The target is the protein component of ribonuclease P from Myxococcota, or possibly one domain of it. Its binding site is a patch of strands bordered by helices and loops, and the design set against it is a 79-residue helical minibinder.

Target sequence: MIEAPAIGSRQVRGGQRFARAFRLRRRADFLRVQGQGNRQHVRHFLVFIVRNPTSANLSAPRLGVTVTRKVGVAVVRNRIKRWVREAFRRCRTLVPPGIDMVWVAKRNAAETDYATIAKDMQRVCTQLQAPRGAHA

Starting binder sequence: SMPERYLAQLRALLEEEIRKYEEDPDDEEGHLRIYNRFGRVFDRLKAEGLSPEEEREMRELYQEQHRIIMKVLMGDEAQ

Folding the sequences together gives this model.
């Protein structure tokens, strides 16, 4: 069952500490992930993914989300960001270690909802479990 | 050779994108179409056995194409 997260929940949650560990926060990391040419389209986002755990340090998967003013006002943009982050949190066990991904909203992301994002996130994360050069 | 044919296609697609950005930077769907076409050729080229020089040019072309698409997607926030 996929459910939109409640706005304003502020109780101490394992999810908050988890979200910090699972977020790309540095501009340099966003640029690195976006710049390697590994891209995938979903309905409302362009998705960039790095699959290269070149260090012995295989870390938990991380997510960056970009939603610019072209998409809507701040309330709308923050809601979309929270939806992407929550969908990722619910799918994170499907994502191999060492994966960084960045979701960049297209202008049409104003039309999205949580169910659409969650379905697309699950599809993206499931595809990451396929062997290199997956054909399906 | 196949790498040179693909590199020529990438150069042409980048030139097309540059012209489109100068003419109509706000046509996000049109820019994404060019970016997708570029990406398909890029993937084919990446699958070839490339010399270091070919790989360097491929990466430079991608970085320029990517810079433009990110300007399109981010709009004035790229100030």
């Amino acid at each position: 069952m996929i459910e939109a997260p409640a706005i304003g929940s502020r109780q101490v949650r394992g999810g908050q500490r988890f979200a910090r560990a699972f977020r790309l926060r540095r501009r340099a990391d966003f640029l690195r992930v976006q710049g390697q040419g590994n891209r995938q389209h979903v309905r409302h986002f362009l998705v960039f993914i790095v699959r290269n755990p070149t260090s012995a340090n295989l870390s938990a998967p991380r997510l960056g989300v970009t939603v610019t003013r072209k998409v809507g006002v701040a309330v709308v943009r923050n809601r979309i960001k929270r939806w992407v982050r929550e969908a990722f949190r619910r799918c994170r066990t499907l994502v191999p270690p060492g994966i960084d991904m960045v979701w960049v909203a297209k202008r049409n992301a104003a039309e999205t909802d949580y169910a659409t994002i969650a379905k697309d996130m699950q599809r993206v994360c499931t595809q990451l479990q396929a062997p290199r050069g997956a054909h399906a | 050779s196949m790498p040179e044919r693909y590199l020529a296609q990438l150069r042409a697609l980048l030139e097309e994108e540059i012209r489109k950005y100068e003419e109509d930077p706000d046509d996000e769907e049109g820019h994404l179409r060019i970016y997708n076409r570029f990406g398909r050729v890029f993937d084919r080229l990446k699958a070839e056995g490339l010399s270091p020089e070919e790989e360097r040019e491929m990466r430079e072309l991608y970085q320029e194409q990517h810079r433009i698409i990110m300007k399109v997607l981010m709009g004035d926030e790229a100030q």

The target's strands present hydrophobic L46, F48 and V104 alongside R39 and H41. Around them lie the stretch from Q34 to N38, T68, and the basic R69, K70, K106 and R107. All structures and outcomes here are computed predictions, not laboratory measurements.

## Round 1: position 53

The binder receives E to A at position 53, a helix 3 site with no steady target contact. The replacement makes for a better predicted binder and becomes the running best. A53 makes no steady contact either, so the interface offers no explanation, though alanine generally suits helices.

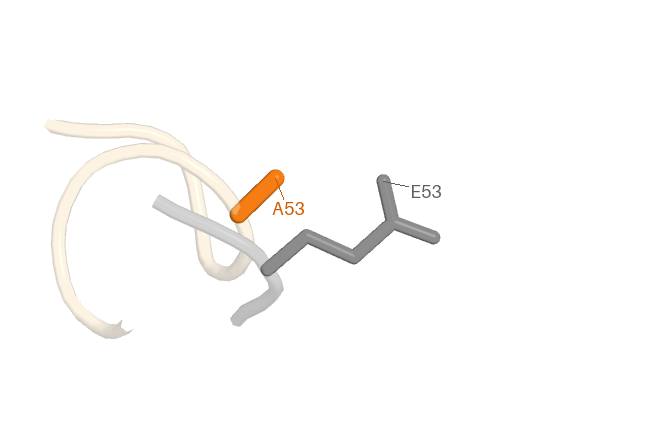
E to A at position 53, with no target residue near enough to draw; close-ups show old side chains gray, new ones orange and target residues blue. Here and below, any dashes link polar atoms that lie close in one sampled model; only those that persist from model to model count as bonds in the text.

## Round 2: positions 26 and 62

D to Y at position 26 accompanies Y to F at position 62. Loop residue D26 hydrogen-bonds to the target's R107 backbone, and Y62 lies against its G35 and G37. Together the replacements appear to disfavor predicted binding and are dropped. F62 keeps its neighbors and adds Q36, while Y26 only grazes R107. The lost hydrogen bond may matter, but neither replacement is isolated.

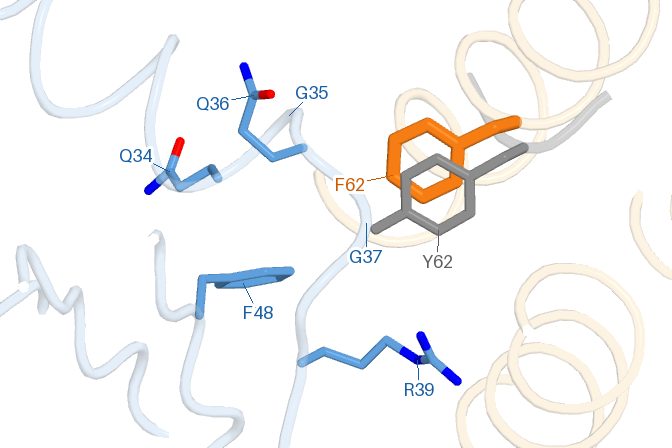
Y to F at position 62, near target G35, Q36 and G37.

## Round 3: positions 35 and 36

Helix 2 takes Y to F at position 35 and N to K at position 36. Y35 rests on the target's R39 and L46, and N36 on its H41. The interface is predicted to become stronger, and both are kept. The contact partners are unchanged, leaving the gain unexplained, although phenylalanine may suit the hydrophobic L46 better.

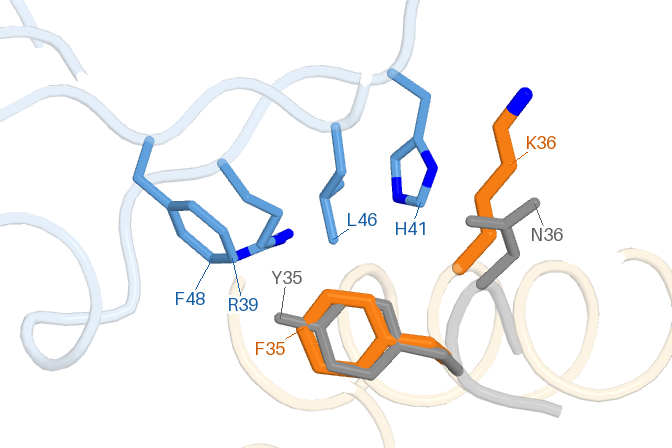
Y to F at position 35 and N to K at position 36, near target R39, H41 and L46.

## Round 4: positions 42 and 66

F to H at position 42 comes with H to V at position 66. F42 covers the target's G37, while H66 touches Q34 and F48 and hydrogen-bonds to the Q34 backbone. Predicted binding strength shrinks sharply, and the pair is dropped. No reliable pose emerges. A polar ring at 42 may sit poorly against G37, but the two effects are not separated.

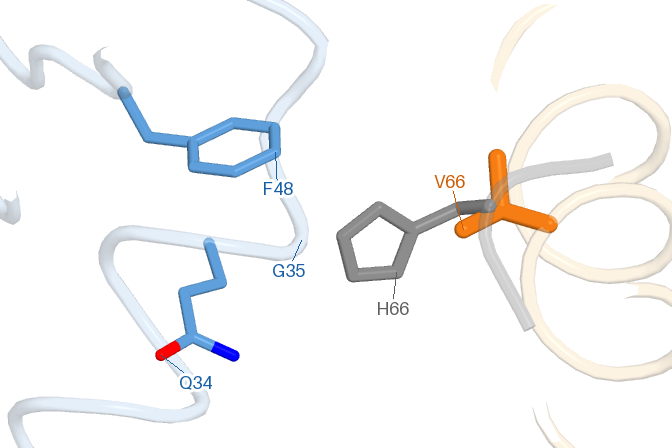
H to V at position 66, overlaid on the earlier pose near target Q34, G35 and F48.

## Round 5: position 74

M to K at position 74 alters a residue touching the target's T66 and T68. Predicted affinity stays about where it was, and the running best stands. K74 retains only T68, which suggests that the T66 contact contributes little.

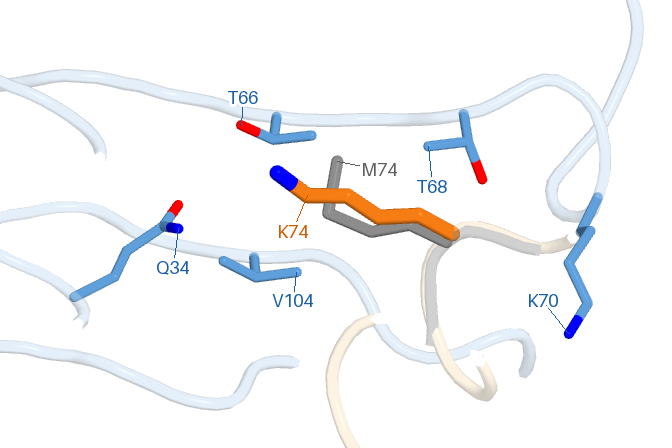
M to K at position 74, near target T66 and T68.

## Round 6: positions 28, 70 and 79

This round combines E to S at position 28, M to Q at position 70 and Q to L at position 79. E28 forms a salt bridge with the target's K70, touches K106 and R107, and hydrogen-bonds to the R107 backbone. M70 rests on target F48 and V104, and the Q79 backbone bonds to target R27.

Predicted binding deteriorates greatly, and all three are dropped. The binder cannot be placed reliably. Serine's short reach and a polar amide on the hydrophobic patch are both plausible causes.

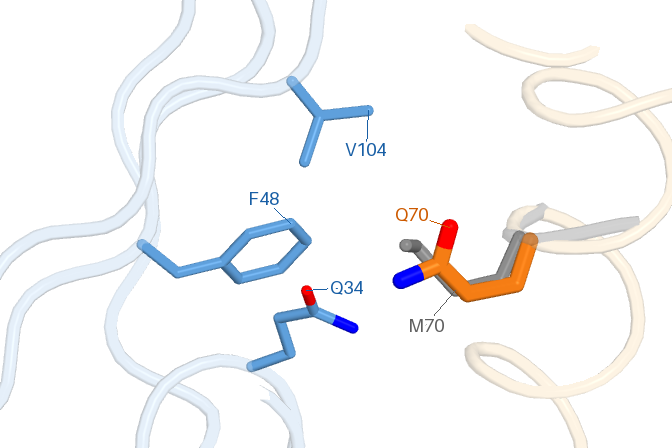
M to Q at position 70, overlaid on the earlier pose near target F48 and V104.

## Round 7: positions 28, 36 and 73

The replacements are E to R at position 28, K to I at position 36 and L to Y at position 73. E28 pairs with the target's K70, K36 leans on H41, and L73 sits against L46 and V104. The set makes for a far worse predicted binder and is discarded. With no dependable pose, charge repulsion at 28 and crowding at 73 remain guesses.

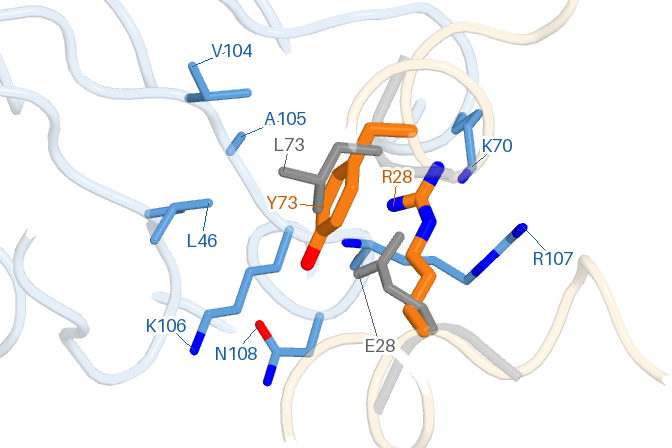
L to Y at position 73 and E to R at position 28, overlaid on the earlier pose near target L46, K70, V104 and R107.

## Round 8: positions 31, 66 and 74

H to N at position 31 joins H to V at position 66 and M to K at position 74. H31 has no steady target contact, H66 meets Q34 and F48, and M74 meets T66 and T68. The combination appears to favor predicted binding and becomes the running best.

N31 stays out of contact, K74 touches T68, and V66 gives up Q34 but keeps F48. The binder's M70 now reaches Q34. Valine may suit the aromatic F48, though no single replacement can be credited. Its tolerance here points toward H42 as the difficulty in round 4.

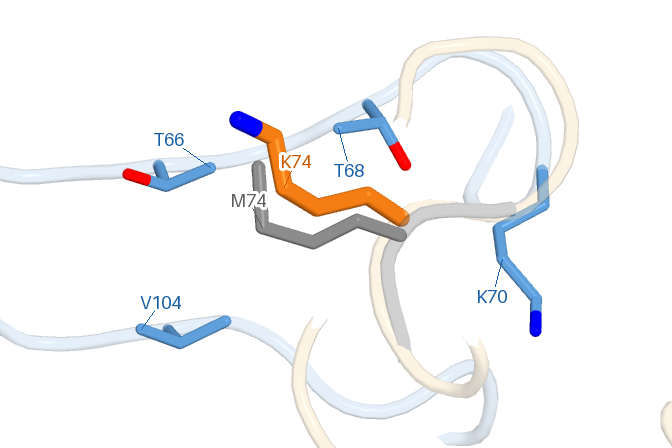
M to K at position 74, near target T66, T68 and V104.

## Round 9: position 28

E to R at position 28 now comes alone, changing the residue that engages the target's K70, K106 and R107. The interface is predicted to become much weaker, and E28 stays. No convincing pose is found, probably because a long, positive side chain is repelled by these basic neighbors. This alone could account for round 7.

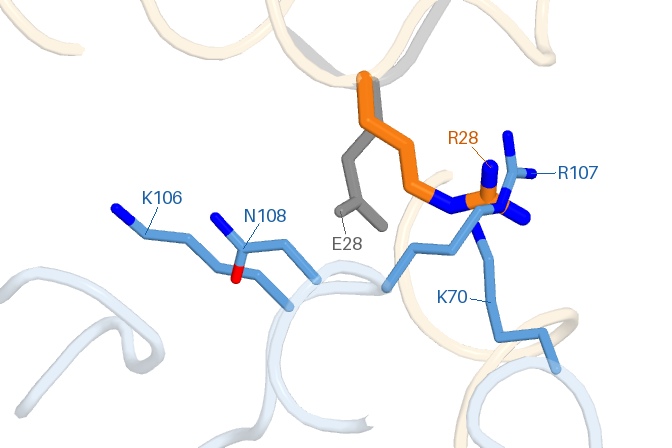
E to R at position 28, overlaid on the earlier pose near target K70, K106 and R107.

## Round 10: position 74

K to L at position 74 changes a side chain touching the target's T68. Predicted binding strength persists at about the same level, and K74 stays. Leucine also touches T68, while the binder's L73 loses contact with K106. Methionine, lysine and leucine all seem to supply enough aliphatic surface here.

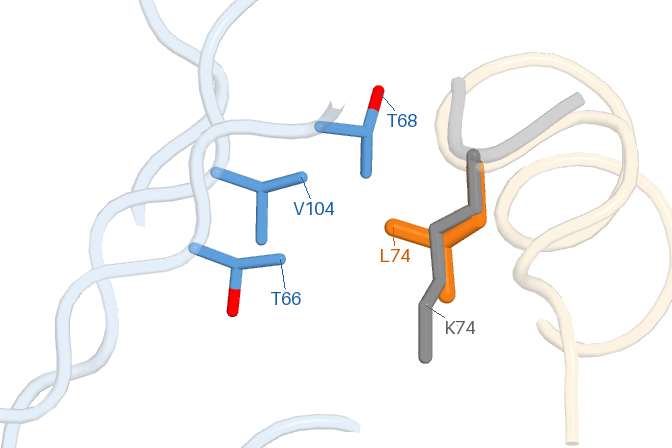
K to L at position 74, near target T66 and T68.

## Round 11: position 28

E to Q at position 28 removes the charge that pairs with the target's K70. Predicted affinity holds roughly steady, and the running best keeps E28. Q28 loses the salt bridge but preserves the hydrogen bond to the R107 backbone, and the binder's D26 takes over the pairing with K70. A negative charge at 28 therefore seems dispensable, perhaps because this neighbor compensates.

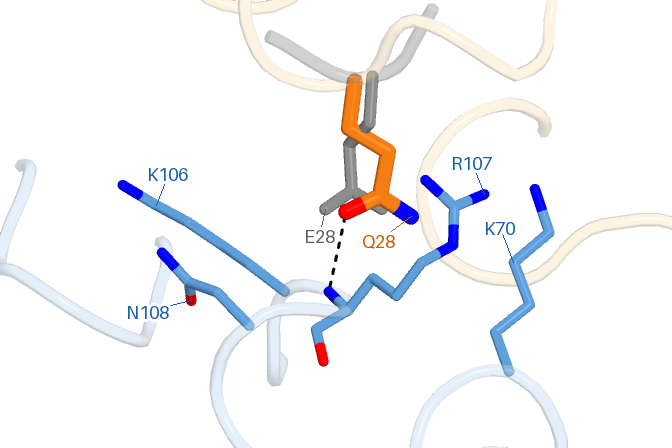
E to Q at position 28, near target K70, K106 and R107.

## Round 12: positions 35 and 36

F to A at position 35 is paired with K to Q at position 36. F35 spans the target's R39, H41 and L46, and K36 touches H41. Predicted binding deteriorates, and both are dropped.

Q36 still touches H41, but A35 offers only a backbone hydrogen bond to R39. The binder's G39 and D43 lose their bonds to that arginine, although Q65 gains one. The missing ring probably leaves this surface poorly covered.

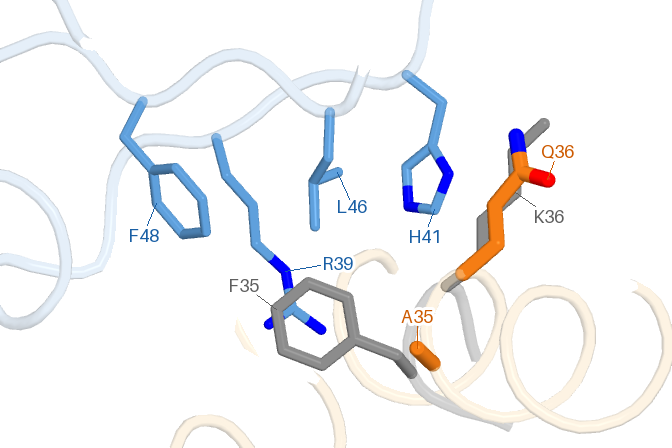
F to A at position 35 and K to Q at position 36, near target R39, H41 and L46.

## Round 13: position 36

K to A at position 36 shortens the side chain lying against the target's H41. This makes for a much worse predicted binder, so K36 stays. Alanine scarcely reaches H41 and the pose shifts: the binder's F35 loses H41, G39 loses R39, and F42 loses G37. A longer side chain here seems to hold helix 2 in place.

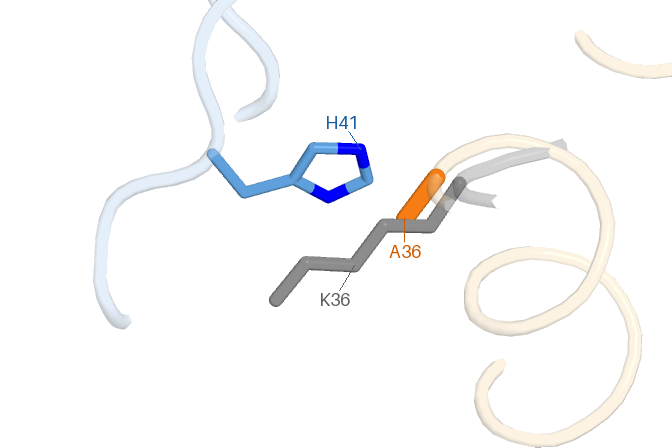
K to A at position 36, beside target H41.

## Round 14: positions 32, 73 and 77

The binder takes L to G at position 32, L to A at position 73 and E to D at position 77. L32 touches the target's K106, and L73 touches L46, V104 and K106. E77 lies along T68 and R69, bonding to the R69 backbone.

The set appears to disfavor predicted binding strongly and is discarded. No trustworthy pose results. All three residues shrink, probably costing contact surface, and glycine may also loosen helix 2.

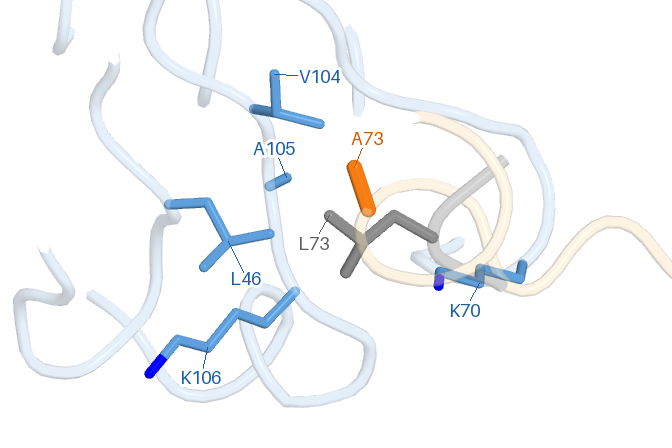
L to A at position 73, near target L46, V104 and K106.

## Round 15: positions 63 and 66

Q to R at position 63 comes with V to T at position 66. Q63 hydrogen-bonds to the target's G35 backbone, and V66 touches F48. The interface is predicted to become far weaker, and neither is kept.

R63 hardly meets G35, while T66 retains F48, adds Q34 and hydrogen-bonds to the target's R39. That arginine loses its bonds to the binder's G39 and D43. The new contacts apparently fail to make up for those displaced.

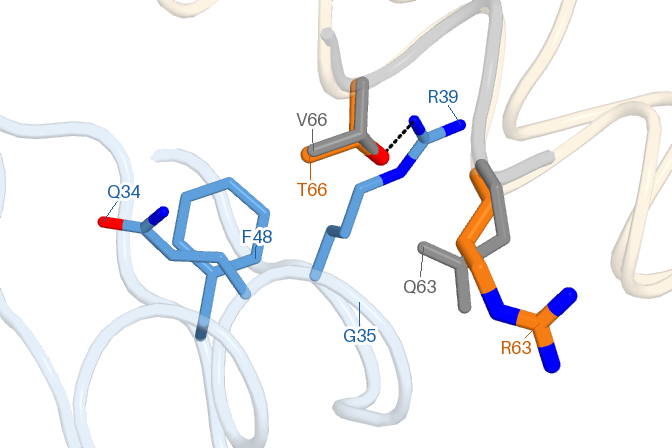
V to T at position 66 and Q to R at position 63, near target Q34, G35, R39 and F48.

## Round 16: positions 63, 72 and 73

This round brings Q to N at position 63, V to Y at position 72 and L to Y at position 73. Q63 bonds to the target's G35, the V72 backbone bonds to K70, and L73 sits on L46, V104 and K106. Predicted binding strength shrinks drastically, and the running best stands. The placement is too uncertain to read, but asparagine may fall short of G35 and the tyrosines may crowd the interface.

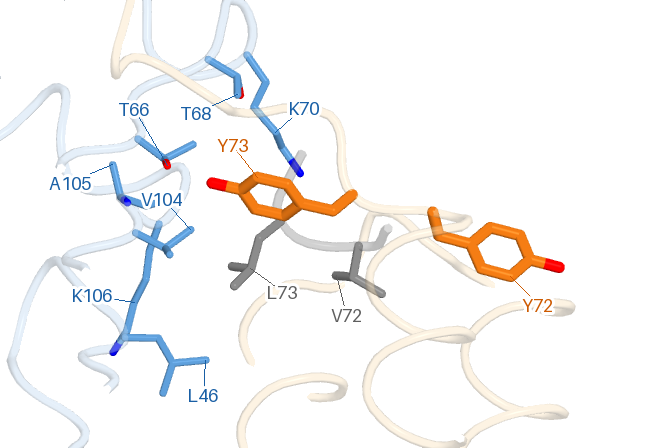
L to Y at position 73 and V to Y at position 72, overlaid on the earlier pose near target L46, K70 and V104.

## Round 17: positions 39, 72 and 77

G to Y at position 39 accompanies V to W at position 72 and E to W at position 77. The backbones of G39 and V72 bond to the target's R39 and K70 respectively, and E77 meets T68 and R69. Predicted affinity falls steeply, and all three are dropped. No credible pose forms. Large rings may block the close approach that backbone hydrogen bonds require.

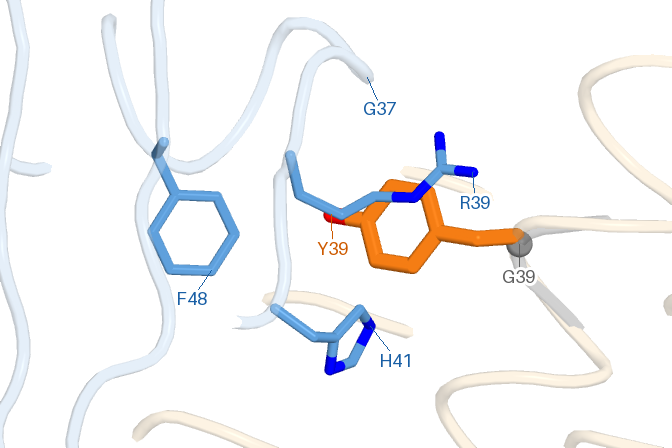
G to Y at position 39, overlaid on the earlier pose near target G37, R39 and H41.

## The resulting design

The overall best comes from round 8 and carries N31, F35, K36, A53, V66 and K74. It is predicted to bind far better than the start, with a confidently modelled interface.

Final binder sequence: SMPERYLAQLRALLEEEIRKYEEDPDDEEGNLRIFKRFGRVFDRLKAEGLSPAEEREMRELYQEQVRIIMKVLKGDEAQ

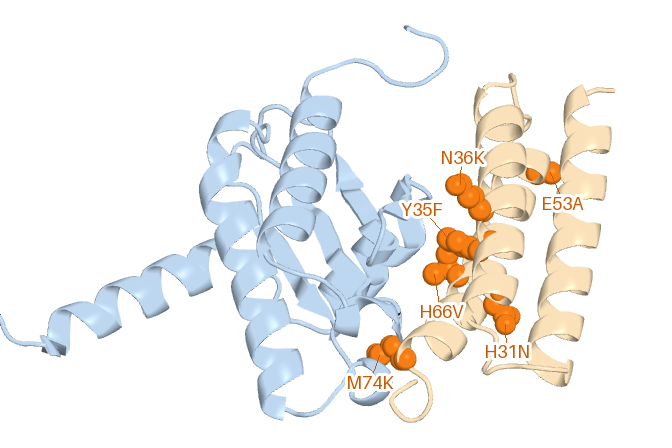
The whole final complex, with the target pale blue, the binder pale orange and side chains that differ from the start as orange spheres.

## What the target wants

The predictions favor hydrophobic binder side chains over the target's L46, F48 and V104: F35, V66, M70 and L73. Beside these, they favor a side chain at 36 that reaches the target's H41, with lysine in the best design, and glutamate or glutamine at 28 to bond with the R107 backbone. The best design also holds the target's R39 through G39 and D43, covers G37 with F42, and bonds to the G35 backbone through Q63. Position 74 accepts methionine, lysine or leucine.

The clearest things to avoid are arginine at 28 and alanine at 36. With less certainty, since these replacements come only in combinations, the predictions disfavor shrinking 35 or 73, making 42 or 70 polar, altering Q63, and placing large rings at 39, 72, 73 or 77.